Researcher: The target is a response regulator from Nitrospira.

Target sequence: MSIPSVFVVDDDEVVRLNIGKKLSRLHCSVRAFESGEALMEFLRDYRDEPDVILVDYKMGGMNGVETLQAIRKFSSVPAIIFTAYEGRIDPQEIKEIGNCEVMIKTVDLHNLSHMVNGVMALRNLRKVDCWVDTGGLPT

Starting binder: SKKNHLRFLYFLLRQGWQVFQKKHNAEKFVKFLDYLASSFKNAGEKKLSKAAKKFARDVAKHPKDKKLLKKDAEELMALVKKAIAAQ

The predicted pose of the binder on its target:
């Protein structure tokens, strides 16, 4: 069973390290990015998608909404926008991005554990069963 | 916070419903809905948990009844959205 892959995008180094450490304690593979631009460059170059992106809303350069809008041109990867201020994000923009939700930013282990468990449940639902008919092997 | 947790469960529900509509794997979707029901119960949301269990039972018994299952999905989503707003 492969471990959950999580991309974290936050321009605050302390927050990136704290979330990364806690997700690693929850047995996640974590890759951290200091900006939306850095994430975009990585995704273009490697096409290596995580199970979920956690992206800070307020960042220098591209904000979290702008980052996800750009990603949606080539990926539907599930994403969570972390914000200190819920009211600053237009709900219609979130609906238009798709596969996206806004959450009040938290770095506590309990809430991160809920996110990991839920991401795993969703990944298990998306997994293709080995054989749905006999098309692969004669029996 | 409970509001954050319910928003995450709402996100999971929407994503899971989209996956089921595409792949139509009833057995896996029942397991997913059971996970959501347990999560709602642990969050202190007995009404949401019961609605998720009803949805799971309808998927198990009537996996091809698209009208019933769409109604169940929309009802559960409306209930979760209401619970989020009440926080």
């Amino acid at each position: 069973m492969s471990i959950p892959s999580v991309f974290v995008v936050d321009d605050d180094e302390v927050v990136r390290l704290n979330i990364g450490k806690k997700l690693s304690r929850l047995h996640c593979s974590v890759r951290a990015f200091e900006s939306g631009e850095a994430l975009m460059e990585f995704l273009r170059d490697y096409r290596d998608e995580p199970d979920v992106i956690l992206v800070d809303y307020k960042m220098g350069g591209m904000n979290g909404v702008e980052t996800l809008q750009a990603i949606r041109k080539f990926s539907s990867v599930p994403a969570i926008i972390f914000t200190a201020y819920e009211g600053r994000i237009d709900p219609q923009e979130i609906k238009e991005i798709g596969n996206c939700e806004v959450m009040i930013k938290t770095v506590d282990l309990h809430n991160l554990s809920h996110m990991v468990n839920g991401v795993m449940a969703l990944r298990n639902l998306r997994k293709v069963d080995c054989w749905v008919d006999t098309g692969g092997l004669p029996t | 916070s409970k509001k954050n947790h319910l928003r995450f469960l709402y996100f999971l529900l929407r994503q899971g419903w989209q996956v089921f509509q595409k792949k139509h794997n009833a057995e896996k979707f029942v397991k997913f809905l059971d996970y959501l029901a347990s999560s709602f119960k642990n969050a202190g949301e007995k009404k949401l948990s019961k609605a998720a269990k009803k949805f799971a039972r309808d998927v198990a018994k009537h996996p091809k009844d698209k009208k019933l299952l769409k109604k169940d999905a929309e009802e559960l989503m409306a209930l979760v959205k209401k619970a989020i707003a009440a926080q």

Modeller: All structures and binding effects here come from computational prediction, not laboratory testing.

Researcher: What does F11Y+F32H do to the binder?

Modeller: Predicted affinity falls sharply. F11, in helix 1, originally lies against target P78 and N99 through E101, while F32, in helix 2, meets target A121, L122 and L125. Both become more polar, which may suit these patches poorly, but no reliable pose emerges to show why.

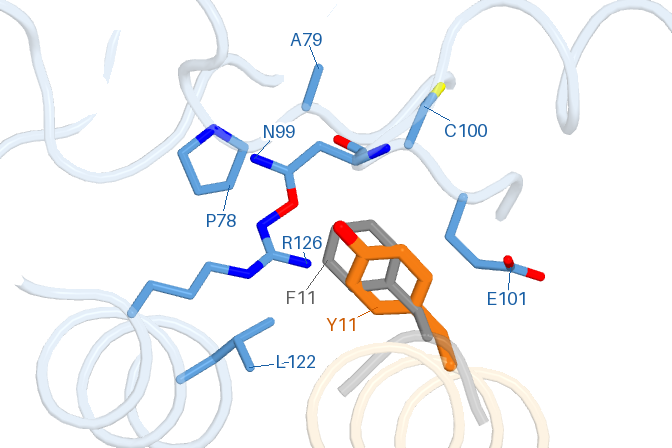
F11Y near target P78, N99 and E101, with the old side chain gray, the new orange and target residues blue. The close-ups each come from a single predicted structure, whose polar contacts are dashed; the text follows the consensus of the predictions, so the two can differ.

Researcher: What about L12G+R14E, both in helix 1?

Modeller: It is expected to hurt. Glycine gives up leucine's packing on target G118 and L122, and can destabilize a helix. Glutamate cannot keep arginine's salt bridge to target E101.

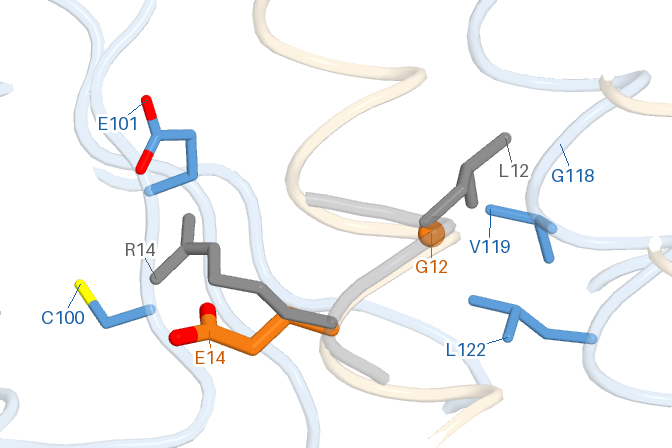
L12G+R14E beside target E101, G118 and L122.

Researcher: And S1Q+F11R?

Modeller: Predicted affinity drops steeply. Position 1 only grazes the target either way. R11 gains a salt bridge to target E101 but surrenders the ring's broad packing, probably a poor trade. Binder K3 also loses its bridge to target E86.

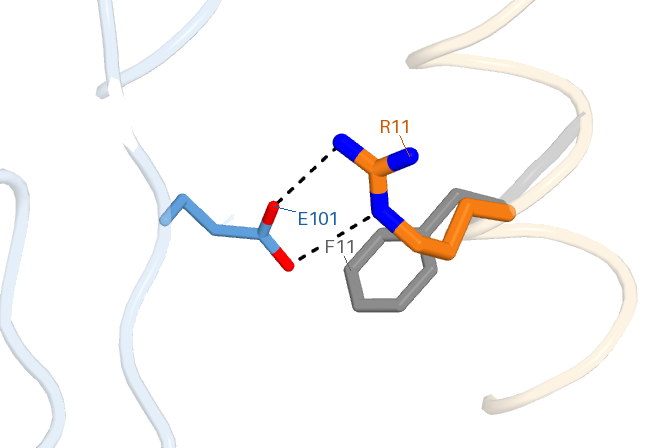
F11R near target E101, with the old binder overlaid on the new pose.

Researcher: How does H5T+R7Y+V19Q fare, along helix 1?

Modeller: Predicted affinity falls. T5 loses histidine's contact with target H114, and uncharged Y7 drops the salt bridge to target E86. Q19 lies against target L125 and R126 as valine does, so the other mutations are likelier causes.

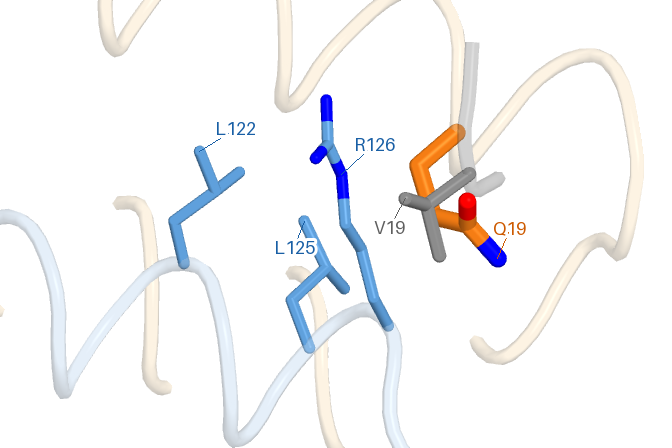
V19Q beside target L125 and R126.

Researcher: What happens with R14A+G16M?

Modeller: It is expected to hurt badly. Alanine cannot pair with target E101, and methionine adds bulk where helix 1 skims target L122 and L125. Crowding is possible, though the pose is too uncertain to tell.

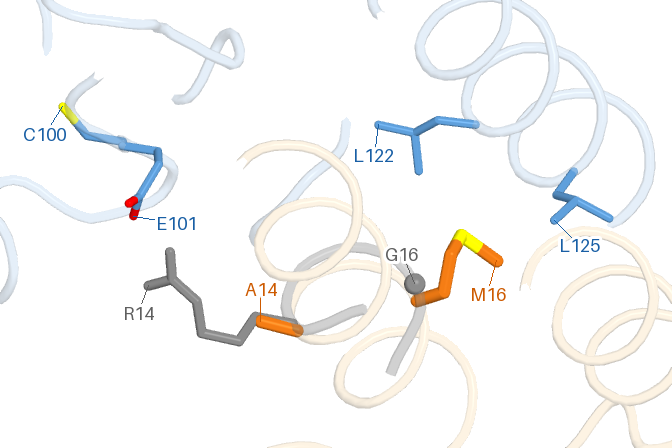
R14A+G16M near target E101, L122 and L125.

Researcher: And F8N+Y35M, one in each helix?

Modeller: Predicted affinity falls a long way, and the binder shifts. F8 fills a largely nonpolar site formed by target I80, M103, M115 and G118. Smaller, polar N8 keeps just the methionines, adding a backbone hydrogen bond to target I104. M35 loses tyrosine's contact with target A121 and its hydrogen bond to the G118 backbone. Both rings may matter.

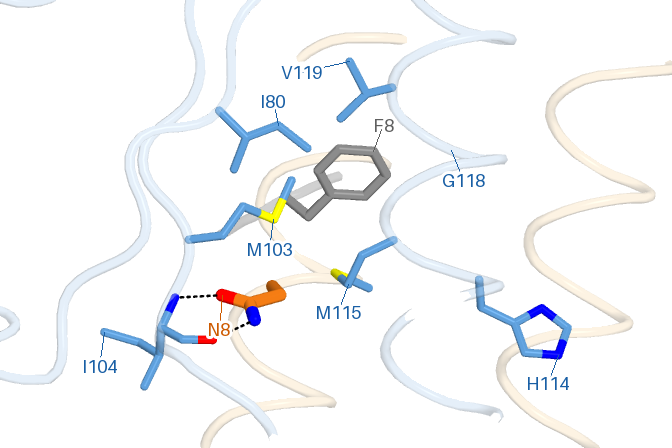
F8N among target I80, M103, I104 and M115.

Researcher: What does R7K+R14Q give?

Modeller: Predicted affinity holds about level, so the working design remains the starting one. K7 keeps the bridge to target E86 and also reaches E101 and the V102 backbone. Q14 loses its bridge to target E101, which seems dispensable here, perhaps because K7 compensates.

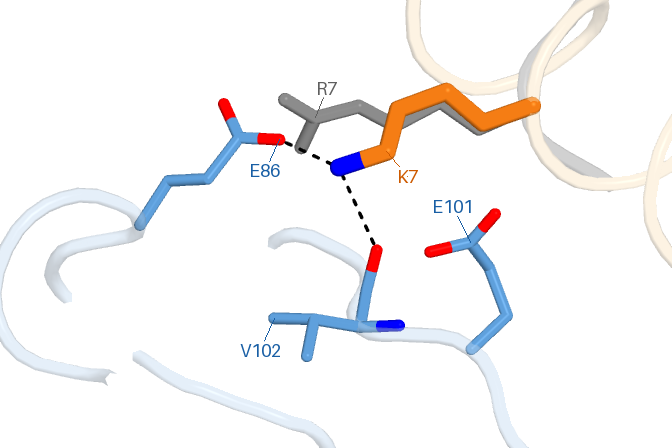
R7K beside target E86, E101 and V102.

Researcher: And R7D+F11Y?

Modeller: Expect it to hurt greatly. D7 brings negative charge to an acidic region and loses the bridge to target E86. Y11 no longer packs against target P78 or C100, and binder N4 lets go of target M103 and I104.

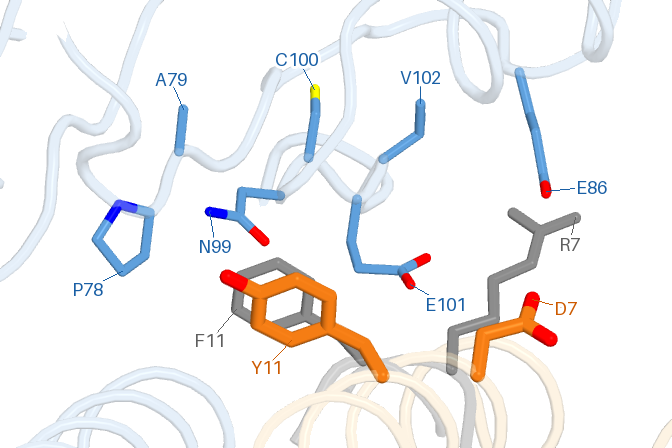
R7D+F11Y near target P78, E86 and E101.

Researcher: How about K3H+F8W+N25K?

Modeller: Predicted affinity barely moves, and none is kept. H3 replaces the salt bridge to target E86 with a hydrogen bond. W8 retains phenylalanine's contacts, adding target V119 and a hydrogen bond to the H114 backbone, so a larger ring apparently fits. Loop position 25 loses only a faint contact with target D129.

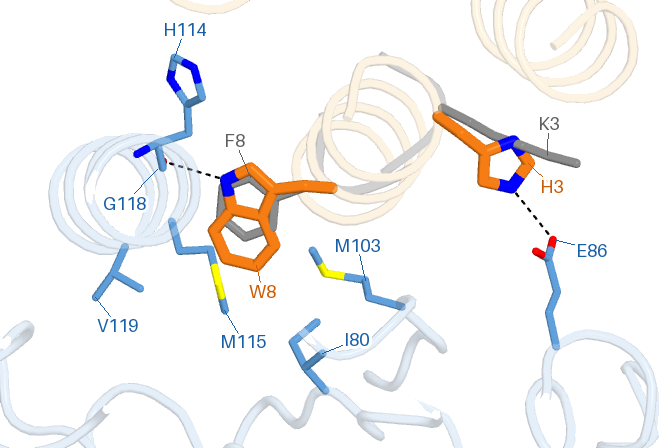
K3H+F8W near target I80, E86, M103 and H114.

Researcher: What comes of R7E+L12K?

Modeller: A large fall in predicted affinity, with no dependable pose. Glutamate could repel target E86, and lysine puts a charge where leucine covers nonpolar target G118 and L122. Either could be responsible.

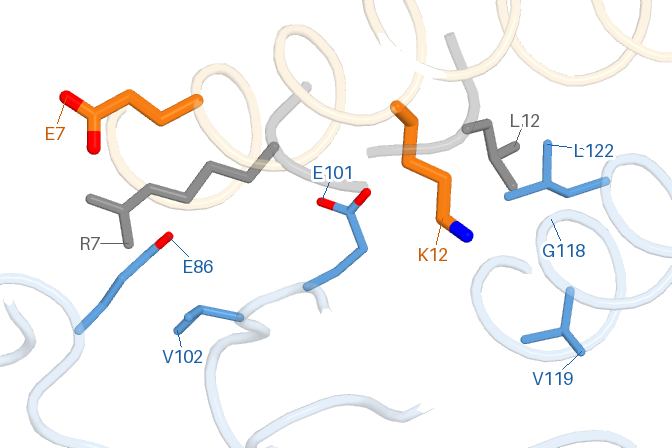
R7E+L12K near target E86, G118 and L122.

Researcher: And H5R+F32Y?

Modeller: Predicted affinity rises, and this becomes the working design. R5 keeps histidine's packing on target H114 and adds a hydrogen bond. Y32 preserves the ring's contacts with target A121, L122 and L125, while binder Q18 gains a hydrogen bond to target N99. Neither mutation can be credited separately.

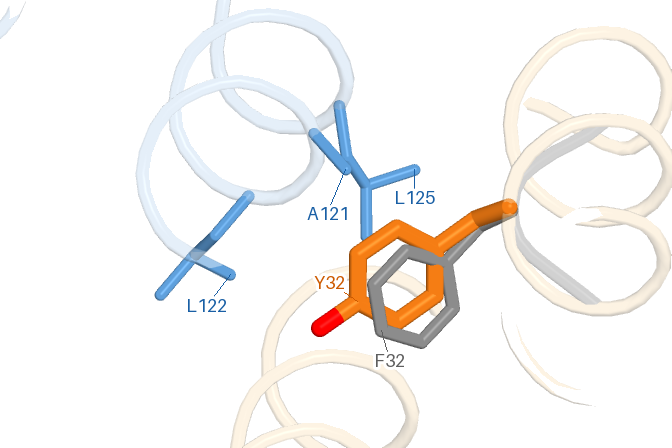
F32Y against target A121, L122 and L125.

Researcher: What does F11L+L12Y do to that design?

Modeller: It is expected to hurt severely. L11 stays nonpolar but loses target P78. Bulkier Y12 leaves target L122 for M115, and binder F8 loses target G118. These neighbours may need the right shapes as well as hydrophobicity.

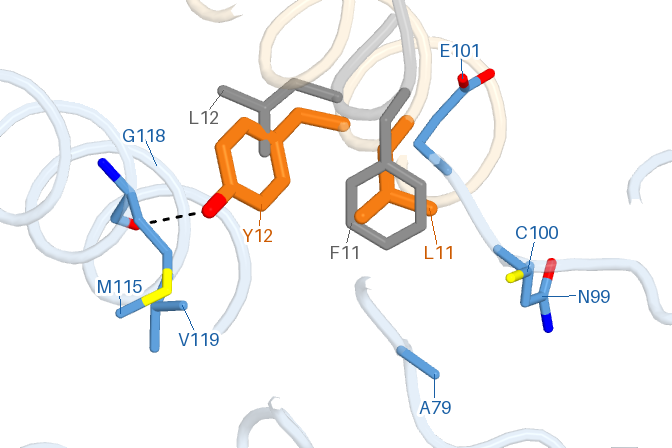
F11L+L12Y near target C100, E101, M115 and G118.

Researcher: And Q15I+K23L+K28S, across both helices?

Modeller: It is expected to help, and all three join the working design. I15 trades a hydrogen bond to target N99 for packing while still touching P78 and L122, nonpolar partners that plausibly prefer isoleucine. L23 and S28 give up hydrogen bonds to the backbone of target R126 and K127, respectively, and S28 loses a salt bridge to target D129.

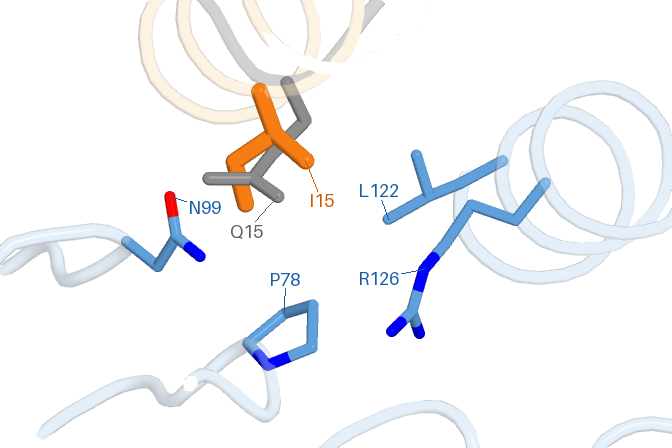
Q15I among target P78, N99 and L122.

Researcher: How does R5M+F11Y+R14K compare?

Modeller: Predicted affinity is far lower. M5 still touches target H114, and K14 keeps the bridge to target E101, though not the hydrogen bond to the C100 backbone. Y11 forms hydrogen bonds to the backbone of target A79 and N99 but loses packing on P78, A79 and I80. Its hydroxyl probably disturbs the fit, although no design isolates it.

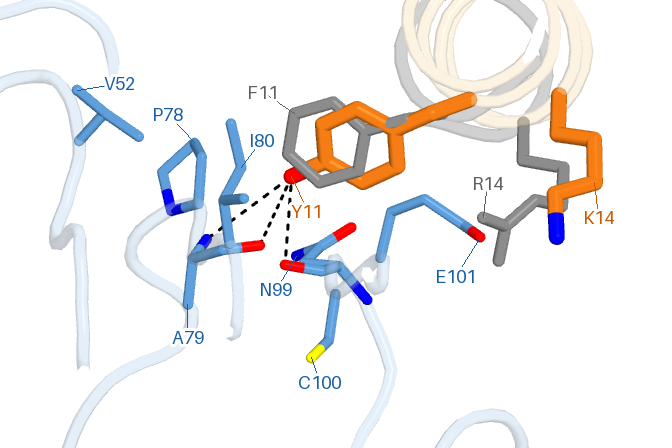
F11Y+R14K near target P78, A79, N99 and E101.

Researcher: What about E27R+S28K in helix 2?

Modeller: Predicted affinity is essentially unchanged, so neither is kept. Position 27 has no lasting target contact either way. K28 restores the bridge to target D129 and hydrogen-bonds to the N124 and K127 backbone. These links may be worth little because water competes for them.

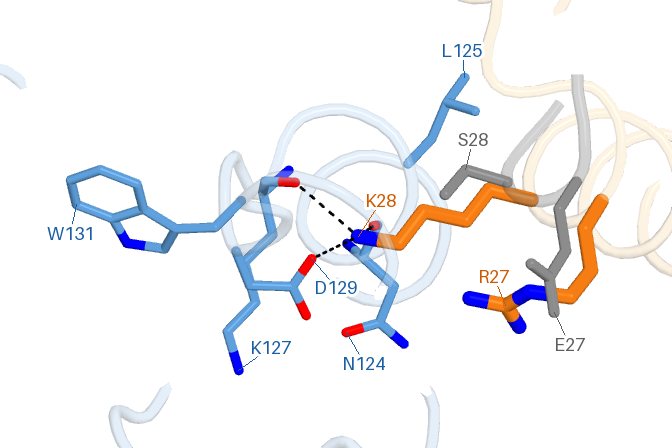
E27R+S28K near target N124, K127 and D129.

Researcher: And S1A+I15Q?

Modeller: Predicted affinity falls. Q15 regains its hydrogen bond to target N99 but loses packing on P78 and N99. Since S1 merely brushes target N111, this points to isoleucine as the likely source of the earlier gain.

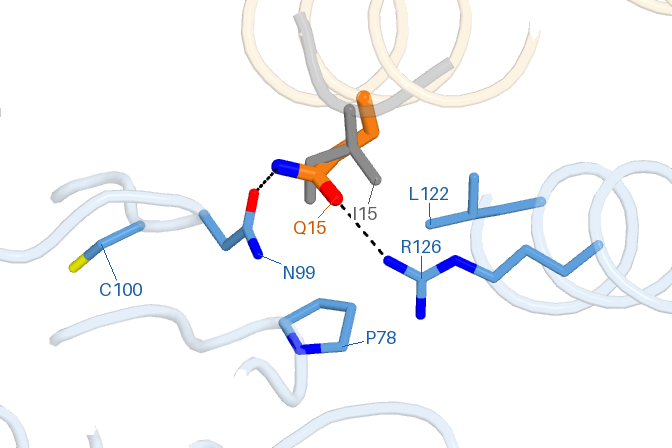
I15Q beside target P78, N99 and L122.

Researcher: What is the effect of R7E+R14A+Y35F?

Modeller: It is expected to hurt considerably. E7 sits close to target E86, like charge against like, and A14 abandons target E101. F35 keeps its packing but lacks the hydroxyl for bonding to the target G118 backbone. The binder shifts, plausibly because both salt bridges go together.

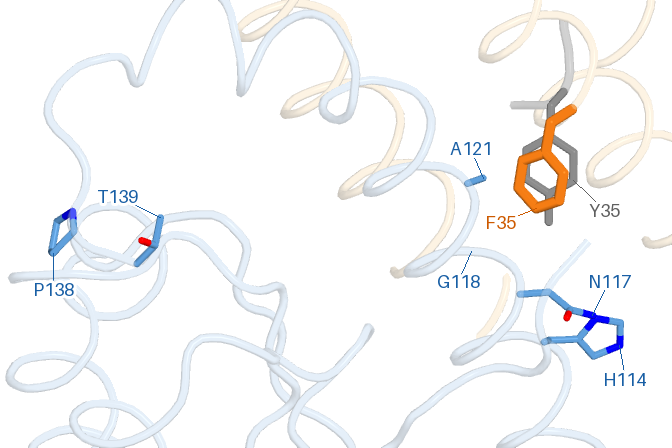
Y35F beside target N117, G118 and A121.

Researcher: And R5Q+K31R?

Modeller: Predicted affinity stays similar, and the working design stands. Q5 hardly reaches target H114, while position 31, in helix 2, makes no steady contact before or after. Arginine at 5 therefore seems optional.

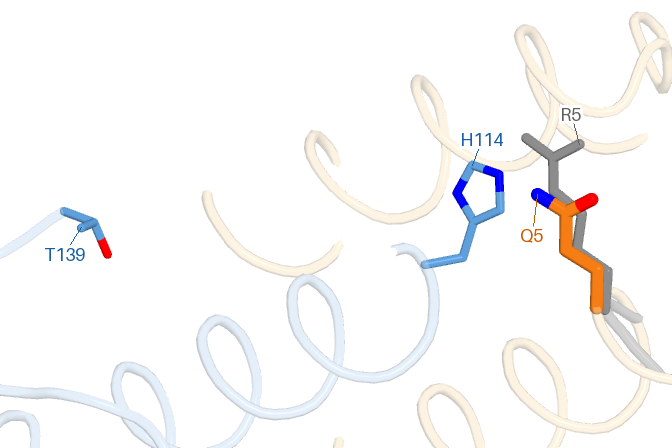
R5Q near target H114.

Researcher: How about K3M+R5H+F29L?

Modeller: Predicted affinity plunges, and no trustworthy pose remains. M3 cannot form a salt bridge with target E86, and L29 removes a helix 2 ring from target L125. H5 merely restores the starting residue that touches target H114. The cause is unresolved.

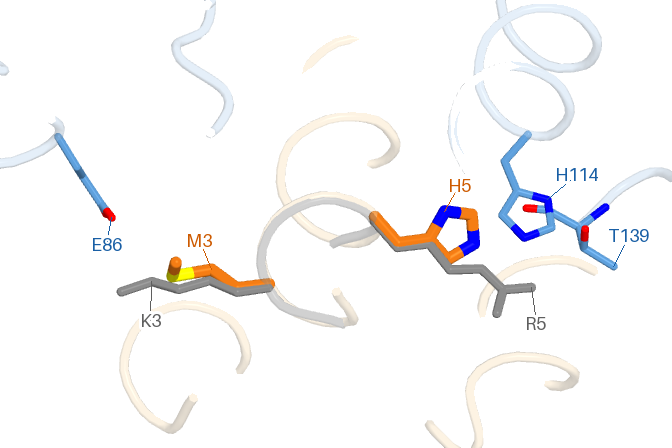
K3M+R5H near target E86 and H114, with the variant overlaid on the earlier pose.

Researcher: Which design is best overall?

Modeller: The one carrying H5R+Q15I+K23L+K28S+F32Y. Its predicted affinity is far above the start's, and its interface is modelled with confidence.

Final binder: SKKNRLRFLYFLLRIGWQVFQKLHNAESFVKYLDYLASSFKNAGEKKLSKAAKKFARDVAKHPKDKKLLKKDAEELMALVKKAIAAQ

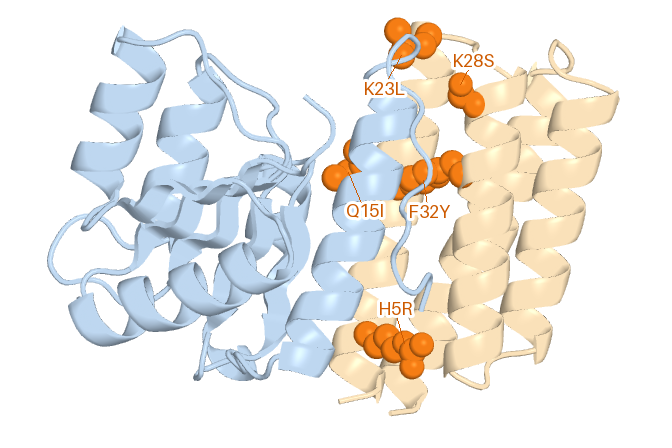
The final complex, target pale blue and binder pale orange, with side chains that differ from the start as orange spheres.

Researcher: What does this target want from a binder?

Modeller: The predictions favor a nonpolar stripe along helix 1: a large aromatic at 8 against target I80, M103 and M115, phenylalanine at 11 against P78 through I80, and leucine at 12 and isoleucine at 15 against L122. Helix 2 supports it with rings at 29, 32 and 35 over target N117 through L125.

They also favor positive charge facing target E86 and E101, especially lysine or arginine at binder position 7, with K3 and R14 alongside. Binder positions 5, 27, 28 and 31 look more forgiving.

With the caveat that mutations always come in groups, the predictions argue against acidic residues at 7, replacing F11 or L12, a small polar residue at 8, and trading nonpolar packing for extra hydrogen bonds.